The surface that this nanobody covered on the TipAS antibiotic-recognition domain-containing protein of Streptococcus hyointestinalis was largely helical, mixing acidic side chains with leucines and aromatic rings. All structures and binding outcomes described here were computed, and none was measured.

Target sequence: MLSYTKEEVLAFQKEAKEKWGDTEAYQDFAKRTQEELPSAVDDLRLLFASFGRMQDLPADTEEVQAQVKALKDYISEHFYECTDDILKGLGELYVTDQRFTDFIDQSGGRGTANYVNKAIAIYVK

Starting nanobody: QVQLQESGGGLVQPGGSLRLSCAASGSTDSIARIGWYRQAPGKQRELVAAILRDGTTLYADSVKGRFTISRDNAKNTVYLQMNSLKPEDTAVYYCTAGLLRKLSQYWGQGTQVTVSS

The two are predicted to dock like this:
């Protein structure tokens, strides 16, 4: 099981800021996770593990789309207001930033980040 | 200001079943999710199951298919049905509650589950 120190979390936030630092979503995320990120990591790990178990379903199925809503609602309830535009941007980030890709694929297995992005793209159409 | 009370732990043989309960009291309207962690001696704590505000359930791969989390809103109680128990499931199980707009979790005192022949 991966475990993150406070220093590793702060370094990750710094690097994410360099990539996404202009967005309101990143600003809200950084404020809320600075002191509490380790607890949310476990929840997100299981959310992405659920996507990993669904990879042999078409991404447009009701079960997969319900899981996208669960992810969106989790982010809104625990991090920041997650609009459809923000969710779309997060899905793209999951496949363009190797650190997010690695976390998600460690959580749900190979290909999970790509699958989540596909499912999000369908959800936000 | 949430209080969590676990119950239902105990000793059981491999292959057996137990049902854990987590009764929540206090400011329960602020709860966004309830979950179960476990910690075996010498190991790190592990989230094994959670139920989100909308009823979505989450499971660790190690328990998926054997454990079922459910909620009774009338009793403010969350259950963890644990079937097909293995010695590897031996741990202290902690009920946890995540509050709206918080990333950290409130914790119960824990209940021991021992799976041994």
């Amino acid at each position: 099981m991966l475990s993150y120190t406070k220093e590793e979390v702060l370094a990750f936030q710094k690097e994410a800021k360099e990539k996404w630092g202009d967005t309101e979503a990143y600003q809200d995320f950084a404020k809320r996770t600075q002191e509490e990120l380790p607890s949310a990591v476990d929840d997100l790990r299981l959310l992405f593990a659920s996507f990993g178990r669904m990879q042999d379903l078409p991404a447009d199925t009701e079960e997969v789309q319900a899981q996208v809503k669960a992810l969106k609602d989790y982010i809104s309830e625990h991090f920041y207001e997650c609009t459809d535009d923000i969710l779309k941007g997060l899905g793209e980030l999951y496949v363009t930033d190797q650190r997010f890709t690695d976390f998600i694929d460690q959580s749900g297995g190979r290909g999970t980040a790509n699958y989540v992005n596909k499912a999000i793209a369908i959800y936000v159409k | 200001q949430v209080q969590l009370q676990e119950s239902g732990g105990g000793l059981v043989q491999p292959g057996g079943s137990l049902r854990l309960s987590c009764a929540a009291s206090g400011s329960t309207d602020s709860i966004a999710r309830i979950g179960w962690y476990r910690q075996a001696p010498g190991k790190q704590r592990e989230l094994v199951a959670a139920i989100l505000r909308d009823g979505t359930t989450l499971y660790a791969d190690s328990v998926k298919g054997r454990f079922t989390i459910s909620r009774d809103n009338a009793k403010n109680t969350v259950y963890l049905q644990m079937n097909s128990l293995k010695p590897e499931d031996t741990a202290v199980y902690y009920c946890t509650a995540g509050l709206l707009r918080k990333l950290s979790q409130y914790w119960g005192q824990g209940t021991q589950v021992t799976v041994s022949s």

Residues are numbered sequentially along each chain, without an antibody numbering scheme. In the starting model, the binder's CDR1 residue Arg33 formed a salt bridge with target Asp43. Its framework met target Asp42, Leu46 and Arg53, while CDR3 ran past target Glu77, His78 and Phe79. Every swap was made in the binder, on the incumbent, meaning the best design up to that point.

The first variant was Arg101→Trp/Leu103→Lys, in CDR3. Arg101 had hydrogen-bonded to the backbone of target Ser76 and Glu77, close to the like charge of target Arg32. Leu103 had rested against target residues including His78 and Phe79. One would expect this variant to bind about as tightly as the starting design, which stayed the incumbent. The tryptophan lay against target Arg32, the lysine formed a salt bridge with target Glu35, and binder Leu52 met target Tyr74. The new contacts may simply have offset the lost ones.

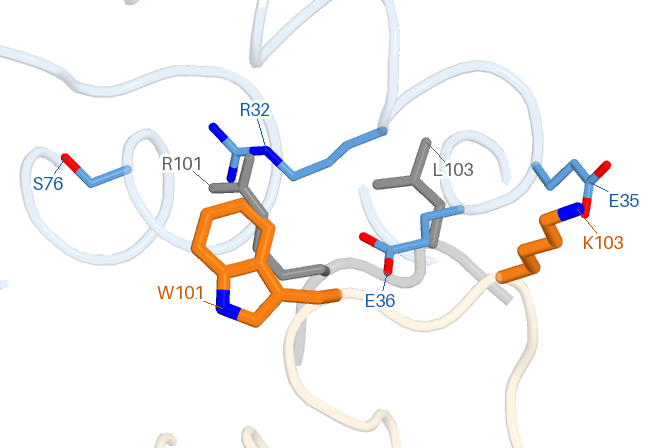
Arg101→Trp/Leu103→Lys near target Arg32, Glu35, Glu36 and Ser76, with old side chains in gray, new ones in orange and target residues in blue. Only one of the repeated predictions is pictured each time, with dashes for its possible hydrogen bonds; the discussion ignores those that don't recur across predictions.

Ser104→Asn changed a CDR3 residue that only grazed target Glu36 and Ser39. Predicted binding went up, and the variant became the incumbent. The asparagine settled against Glu36, and binder Leu52 again met target Tyr74. The longer polar side chain probably reached a surface that serine could not quite cover.

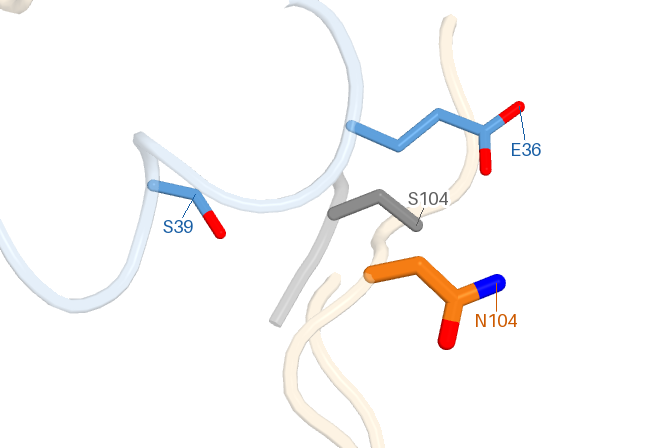
Ser104→Asn beside target Glu36 and Ser39.

Asp54→Gly/Arg101→Gly removed two charges. Asp54, in CDR2, had sat near target Asp73, and Arg101 had bonded to target Glu77, backbone to backbone. Carrying these swaps, the binder formed a stronger modelled interaction, and both were kept. Gly54 made no lasting contact, Gly101 preserved the backbone bond, and binder Lys102 regained a backbone bond to target His78. Relief of repulsion from Asp73 was a plausible cause, though neither swap was tested alone.

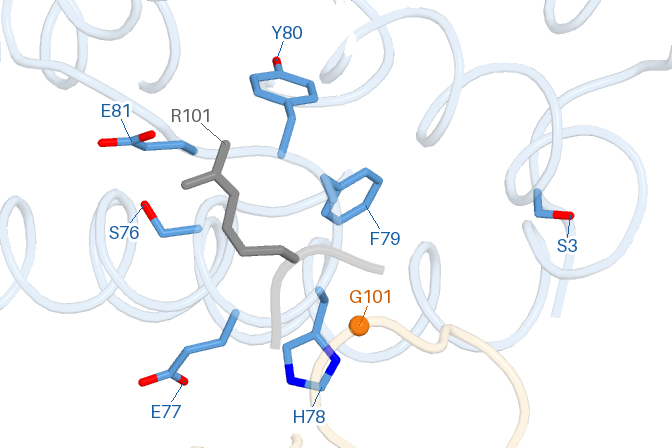
Arg101→Gly with the target stretch from Ser76 to Glu81.

Gln105→Pro replaced a CDR3 residue lying against target Ser39. When it was introduced into the incumbent, computed binding held steady, and it was not adopted. Proline also touched Ser39, while binder Leu103 picked up target Phe29 and Pro38. The glutamine's amide had apparently been contributing little.

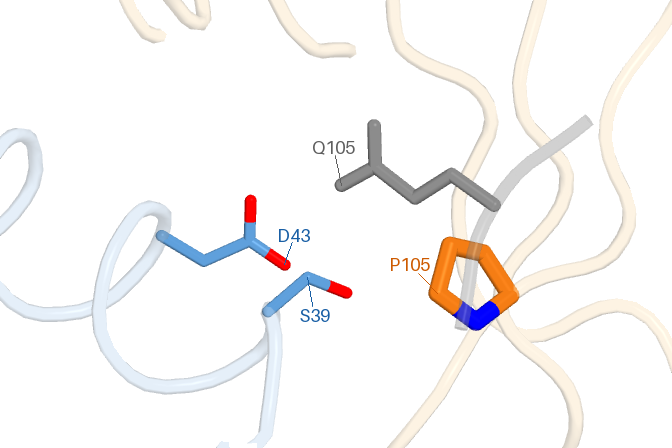
Gln105→Pro near target Ser39 and Asp43.

Leu52→Ser/Leu100→Thr altered the CDR2 leucine on target Tyr74 and the CDR3 leucine on target Glu77. The calculation suggested far poorer binding, and the incumbent stood. No reliable pose emerged, so there were no new contacts to read. Smaller, more polar side chains may have left the tyrosine ring and the glutamate's carbon chain uncovered.

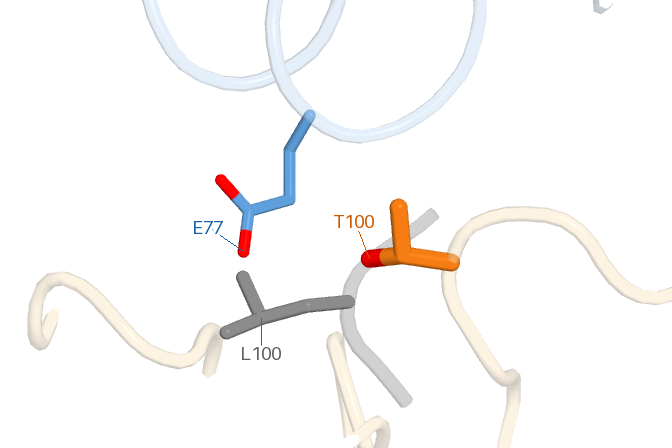
Leu100→Thr beside target Glu77.

Leu100→Asp/Leu103→Pro fell within CDR3, where Leu100 touched target Glu77. Leu103 had contacted target Arg32, His78 and Phe79, and its backbone had bonded to target Ser39. One would expect this variant to bind far more weakly than the incumbent, and it was dropped. Its position on the target was uncertain. Aspartate could have repelled Glu77, and proline, which lacks a backbone NH, could have distorted the loop.

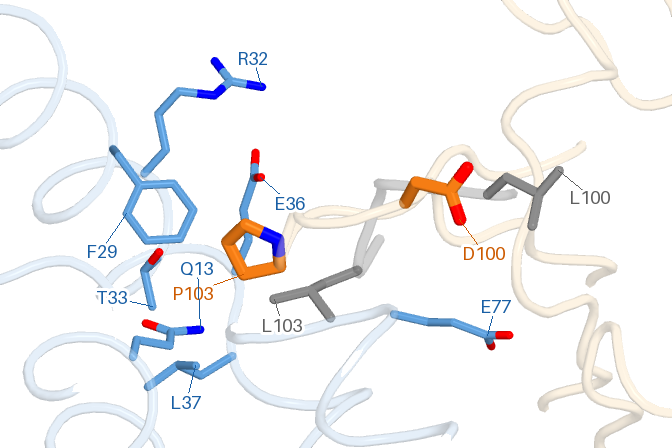
Leu100→Asp/Leu103→Pro with target residues including Arg32, Glu36, Leu37 and Glu77.

Thr57→Pro/Lys102→Gly paired a CDR2 residue that had no stable target contact with a CDR3 residue whose backbone bonded to target His78. Predicted binding rose, making this the incumbent. Pro57 stayed clear of the target, Gly102 kept the bond, and binder Tyr59 recovered a backbone bond to target Arg53. Proline may have stiffened CDR2, or glycine may have eased the fit of CDR3, but their effects could not be separated.

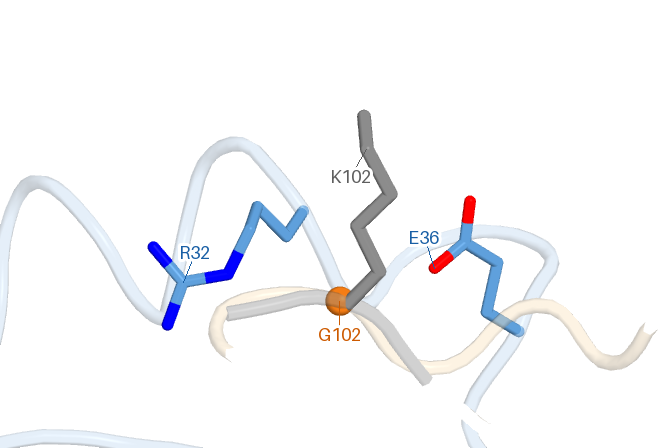
Lys102→Gly near target Arg32 and Glu36.

Arg33→His/Leu103→Gln changed the salt-bridge partner of target Asp43 and the leucine now lying on target Leu37, His78 and Phe79. With these swaps, the modelled interaction was far weaker than the incumbent's, and neither was kept. The model could not place the binder with confidence. Histidine, shorter and mostly neutral, probably could not sustain the salt bridge, and glutamine may have covered the nonpolar patch poorly.

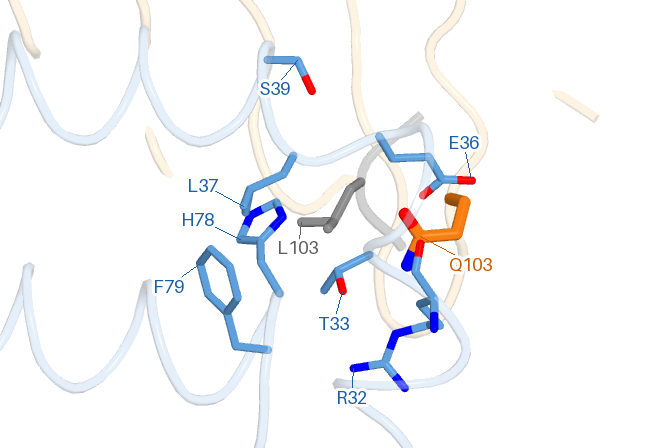
Leu103→Gln among target residues including Leu37, His78 and Phe79.

Ala32→Ser/Tyr59→Trp involved a CDR1 alanine touching target His78 and the CDR2 tyrosine whose backbone bonded to target Arg53. Once the pair was introduced, computed binding stayed level, leaving the incumbent in place. Serine added a hydrogen bond to His78, while tryptophan leaned on Arg53 without the backbone bond. One bond may have been traded for another.

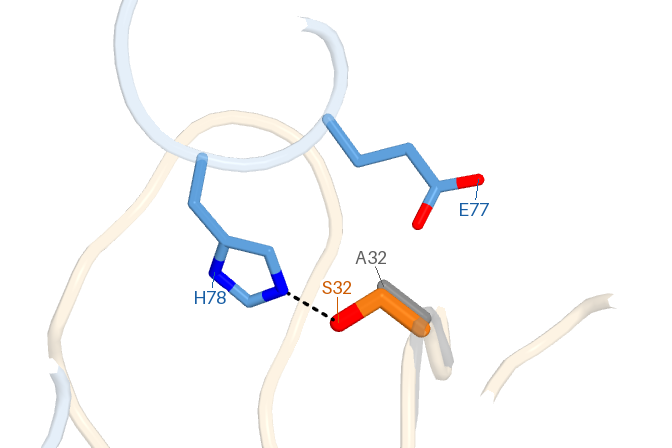
Ala32→Ser beside target Glu77 and His78.

Gly102→Ser/Gln105→Asn changed the residue bonded through its backbone to target His78 and the one resting on target Ser39. The prediction pointed to unchanged binding, so the incumbent remained. Serine retained the backbone bond, and asparagine hydrogen-bonded to Ser39. An exposed hydrogen bond often gains little, because it replaces bonds to water, and that may have applied here.

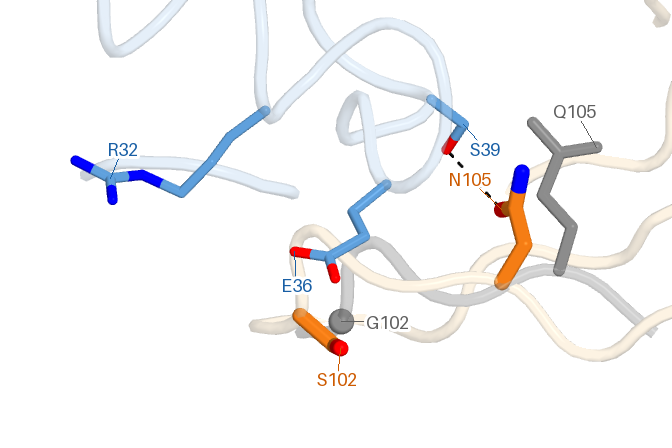
Gly102→Ser/Gln105→Asn near target Arg32, Glu36 and Ser39.

Gly102→Ser/Asn104→Trp again changed the backbone partner of target His78, along with the asparagine on target Glu36. One would expect this variant to bind about as tightly as the incumbent, which it did not replace. Serine held the His78 bond and tryptophan lay on target Leu37 and Pro38, but binder Tyr59 lost its bond to target Arg53. Position 104 seemed to have room for a large ring without clearly profiting from it.

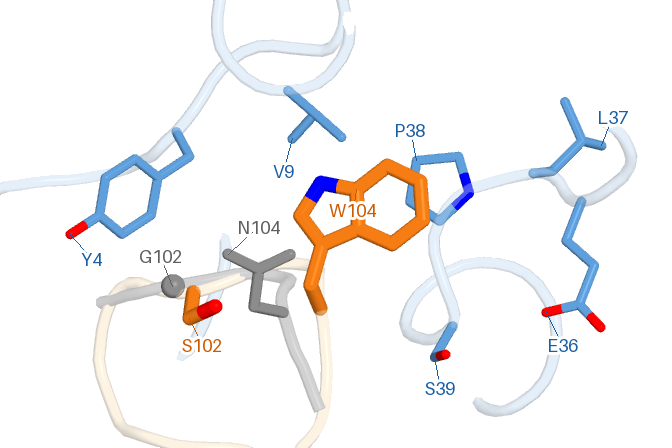
Gly102→Ser/Asn104→Trp with target residues including Glu36, Leu37, Pro38 and Ser39.

Leu52→Asp/Leu103→Gly exchanged the leucine on target Tyr74 and the leucine on target Leu37, His78 and Phe79. Predicted binding fell steeply, and the variant was set aside. It had no dependable pose. A charge against the tyrosine or the loss of the whole side chain at 103 could each have undone nonpolar contact.

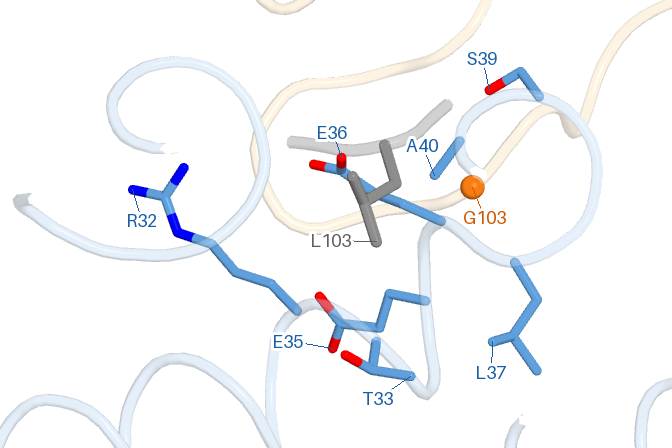
Leu103→Gly near target residues including Glu36, Leu37, Ser39 and Ala40.

Arg33→Gln/Leu58→Asn put amides in place of the arginine paired with target Asp43 and the CDR2 leucine lying on target Leu46 and Leu47. Carrying them, the binder formed a far weaker predicted interaction, and the incumbent stood. No trustworthy arrangement was found. Glutamine could not supply the positive charge, and asparagine was probably a poor partner for leucines, so either might have been responsible.

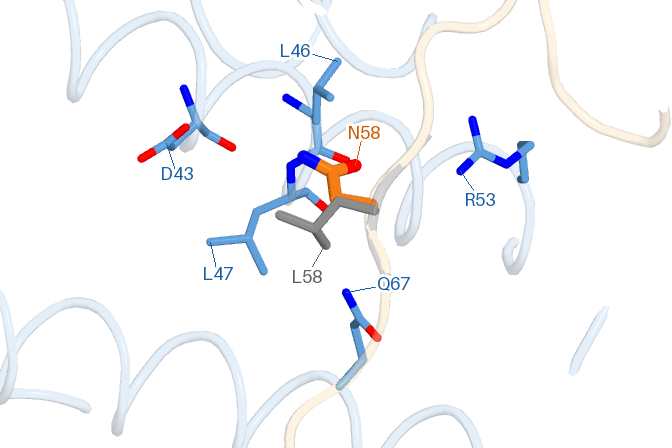
Leu58→Asn with target residues including Asp43, Leu46 and Leu47.

Ile34→Ser/Gln105→Tyr combined a CDR1 residue lacking steady target contact with the glutamine on target Ser39. When these entered the incumbent, computed binding improved, and both were carried forward. Tyrosine lay across target Ser39 and Asp43, hydrogen-bonding to the backbone of the former and to the latter. Binder Leu103 and Asn104 gained bonds to the backbone of target Ala40 and Ser39, respectively, while binder Ala32 left target His78. The tyrosine's reach and hydroxyl offered a likely explanation, although Ser34, still without a steady contact, could have acted indirectly.

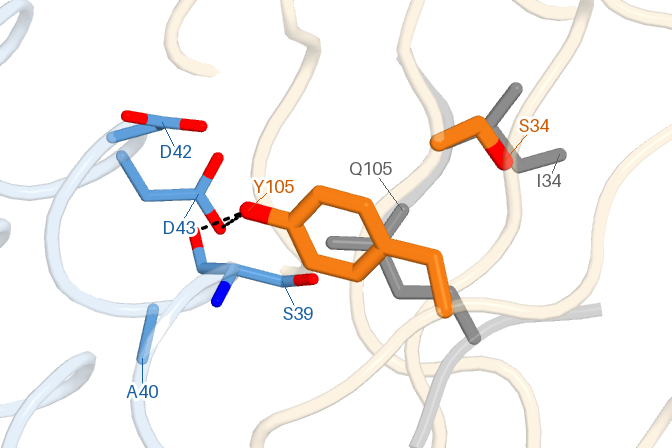
Ile34→Ser/Gln105→Tyr with target Ser39, Ala40, Asp42 and Asp43.

Leu99→Arg changed a CDR3 residue that only brushed target His78. The calculation suggested unchanged binding, and the swap was not retained. Arginine was just as peripheral. Binder Leu103 touched target Arg32, and binder Asn104 moved its hydrogen bond from target Ser39 to Glu36. Position 99 probably lay too far from the surface to matter much.

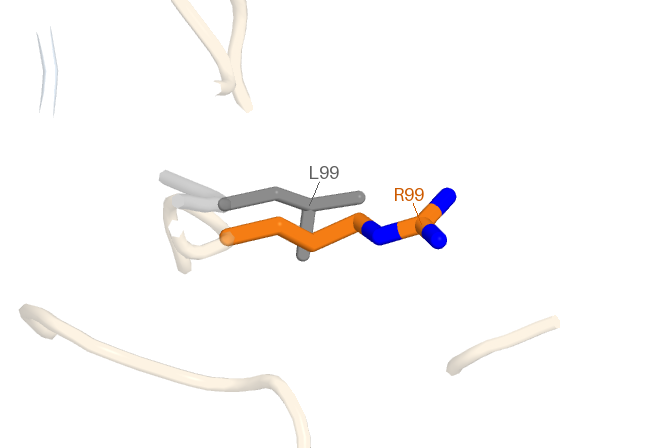
Leu99→Arg, with no target residue near enough to be drawn.

Leu52→Ala/Leu100→Thr returned to the leucines on target Tyr74 and Glu77. One would expect this variant to bind far more weakly than the incumbent, and it was discarded. The model settled on no convincing pose. Alanine is nonpolar, so lost bulk at 52 might have mattered, but Leu100→Thr was shared with the earlier Leu52→Ser variant and could have explained both results.

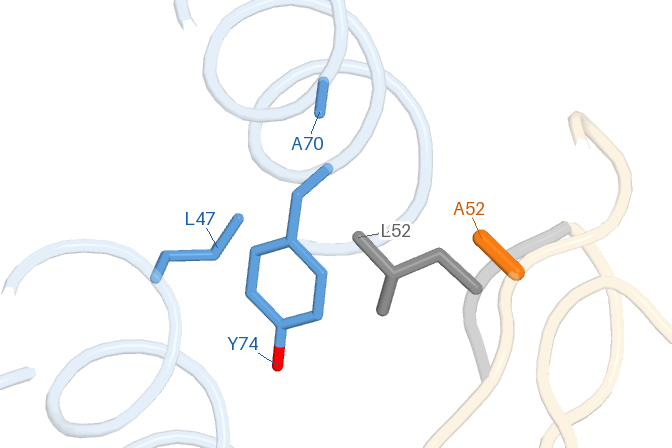
Leu52→Ala near target Leu47, Ala70 and Tyr74.

Tyr59→Phe/Asn104→Glu changed the binder residues hydrogen-bonded to target Arg53 and to the backbone of target Ser39. Predicted binding was flat, and the incumbent stayed. Phenylalanine only skimmed target Leu46 and Arg53, and glutamate scarcely reached target Pro38 and Ser39. Both hydrogen bonds had gone, which suggested that neither was essential.

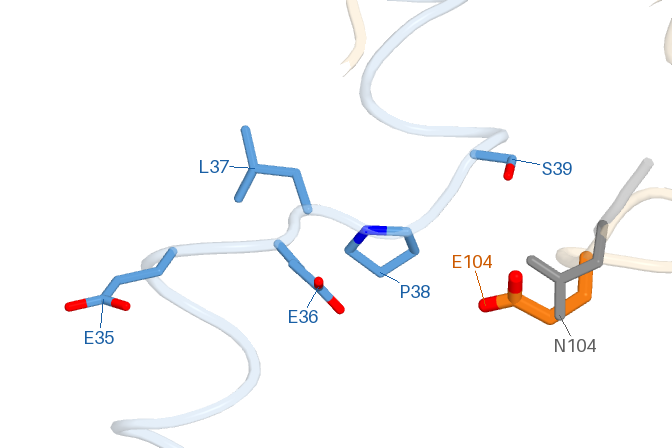
Tyr59→Phe/Asn104→Glu, showing position 104 beside the target stretch from Glu35 to Ser39.

Tyr59→Met/Leu103→Ile altered the backbone partner of target Arg53 and the leucine that bonded to target Ala40 while touching Ala40, His78 and Phe79. Carrying these swaps, the binder formed a weaker modelled interaction, and they were not kept. Methionine made only glancing contact with target Leu46 and Arg53. Isoleucine kept Ala40 and Phe79 and added target Pro38 and a backbone bond to Ser39, but lost His78. Binder Leu58 also met target Asp43. Since phenylalanine at 59 had been similarly detached without evident cost, isoleucine's different branching was a reasonable suspect, though the loss of the ring at 59 could not be excluded.

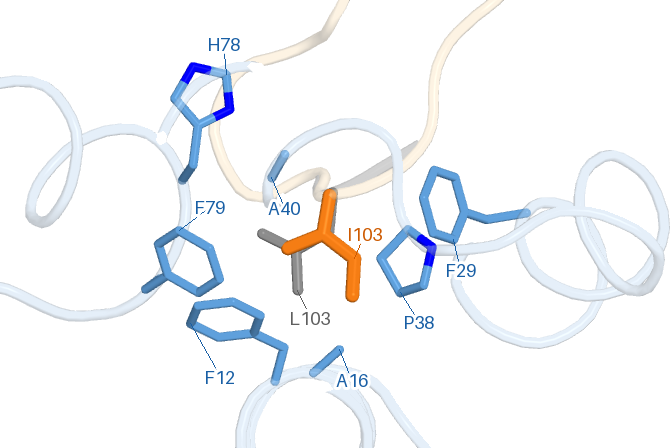
Leu103→Ile among target residues including Pro38, Ala40, His78 and Phe79.

The best design overall carried Ile34→Ser/Asp54→Gly/Thr57→Pro/Arg101→Gly/Lys102→Gly/Ser104→Asn/Gln105→Tyr. It was predicted to bind far better than the starting nanobody, with a confidently modelled interface.

Final sequence: QVQLQESGGGLVQPGGSLRLSCAASGSTDSIARSGWYRQAPGKQRELVAAILRGGTPLYADSVKGRFTISRDNAKNTVYLQMNSLKPEDTAVYYCTAGLLGGLNYYWGQGTQVTVSS

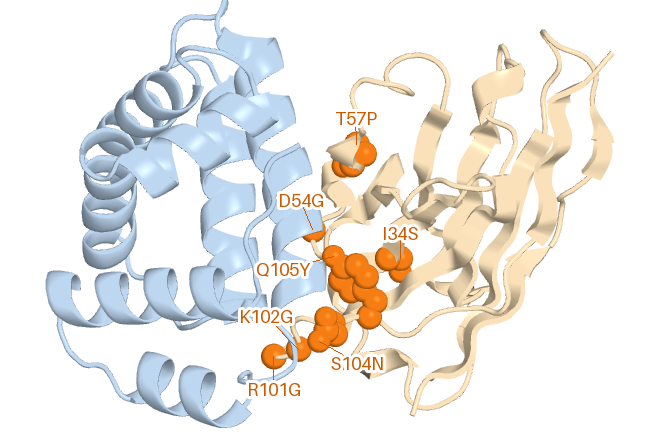
The whole final complex, with the target in pale blue, the binder in pale orange and the side chains that differ from the start as orange spheres.

For this target, the predictions favored a binder that met the acidic patch with Arg33 and Tyr105 on target Asp43 and with framework Tyr37 on target Asp42. They favored leucines at binder positions 52, 58, 100 and 103, facing target Tyr74, Leu46 and Leu47, Glu77, and His78 and Phe79, respectively. The framework contacts, including binder Asp61's salt bridge to target Arg53, were present in the final model but never tested.

At binder positions 101 and 102, backbone bonds to target Glu77 and His78 seemed to be what counted, and glycine sufficed. Asparagine was preferred to serine at 104, though tryptophan and glutamate were tolerated in paired swaps. Position 99 accepted arginine, and 59 accepted other aromatic rings.

The predictions argued against an acid at binder position 54, near target Asp73, and against replacing Arg33 or making those four leucines smaller or more polar. These warnings all rested on paired swaps, and lysine at 103 was tolerated in one variant where it found target Glu35. Extra contacts alone did not ensure better predicted binding, and the favored designs all kept the arginine and those leucines while changing the residues around them.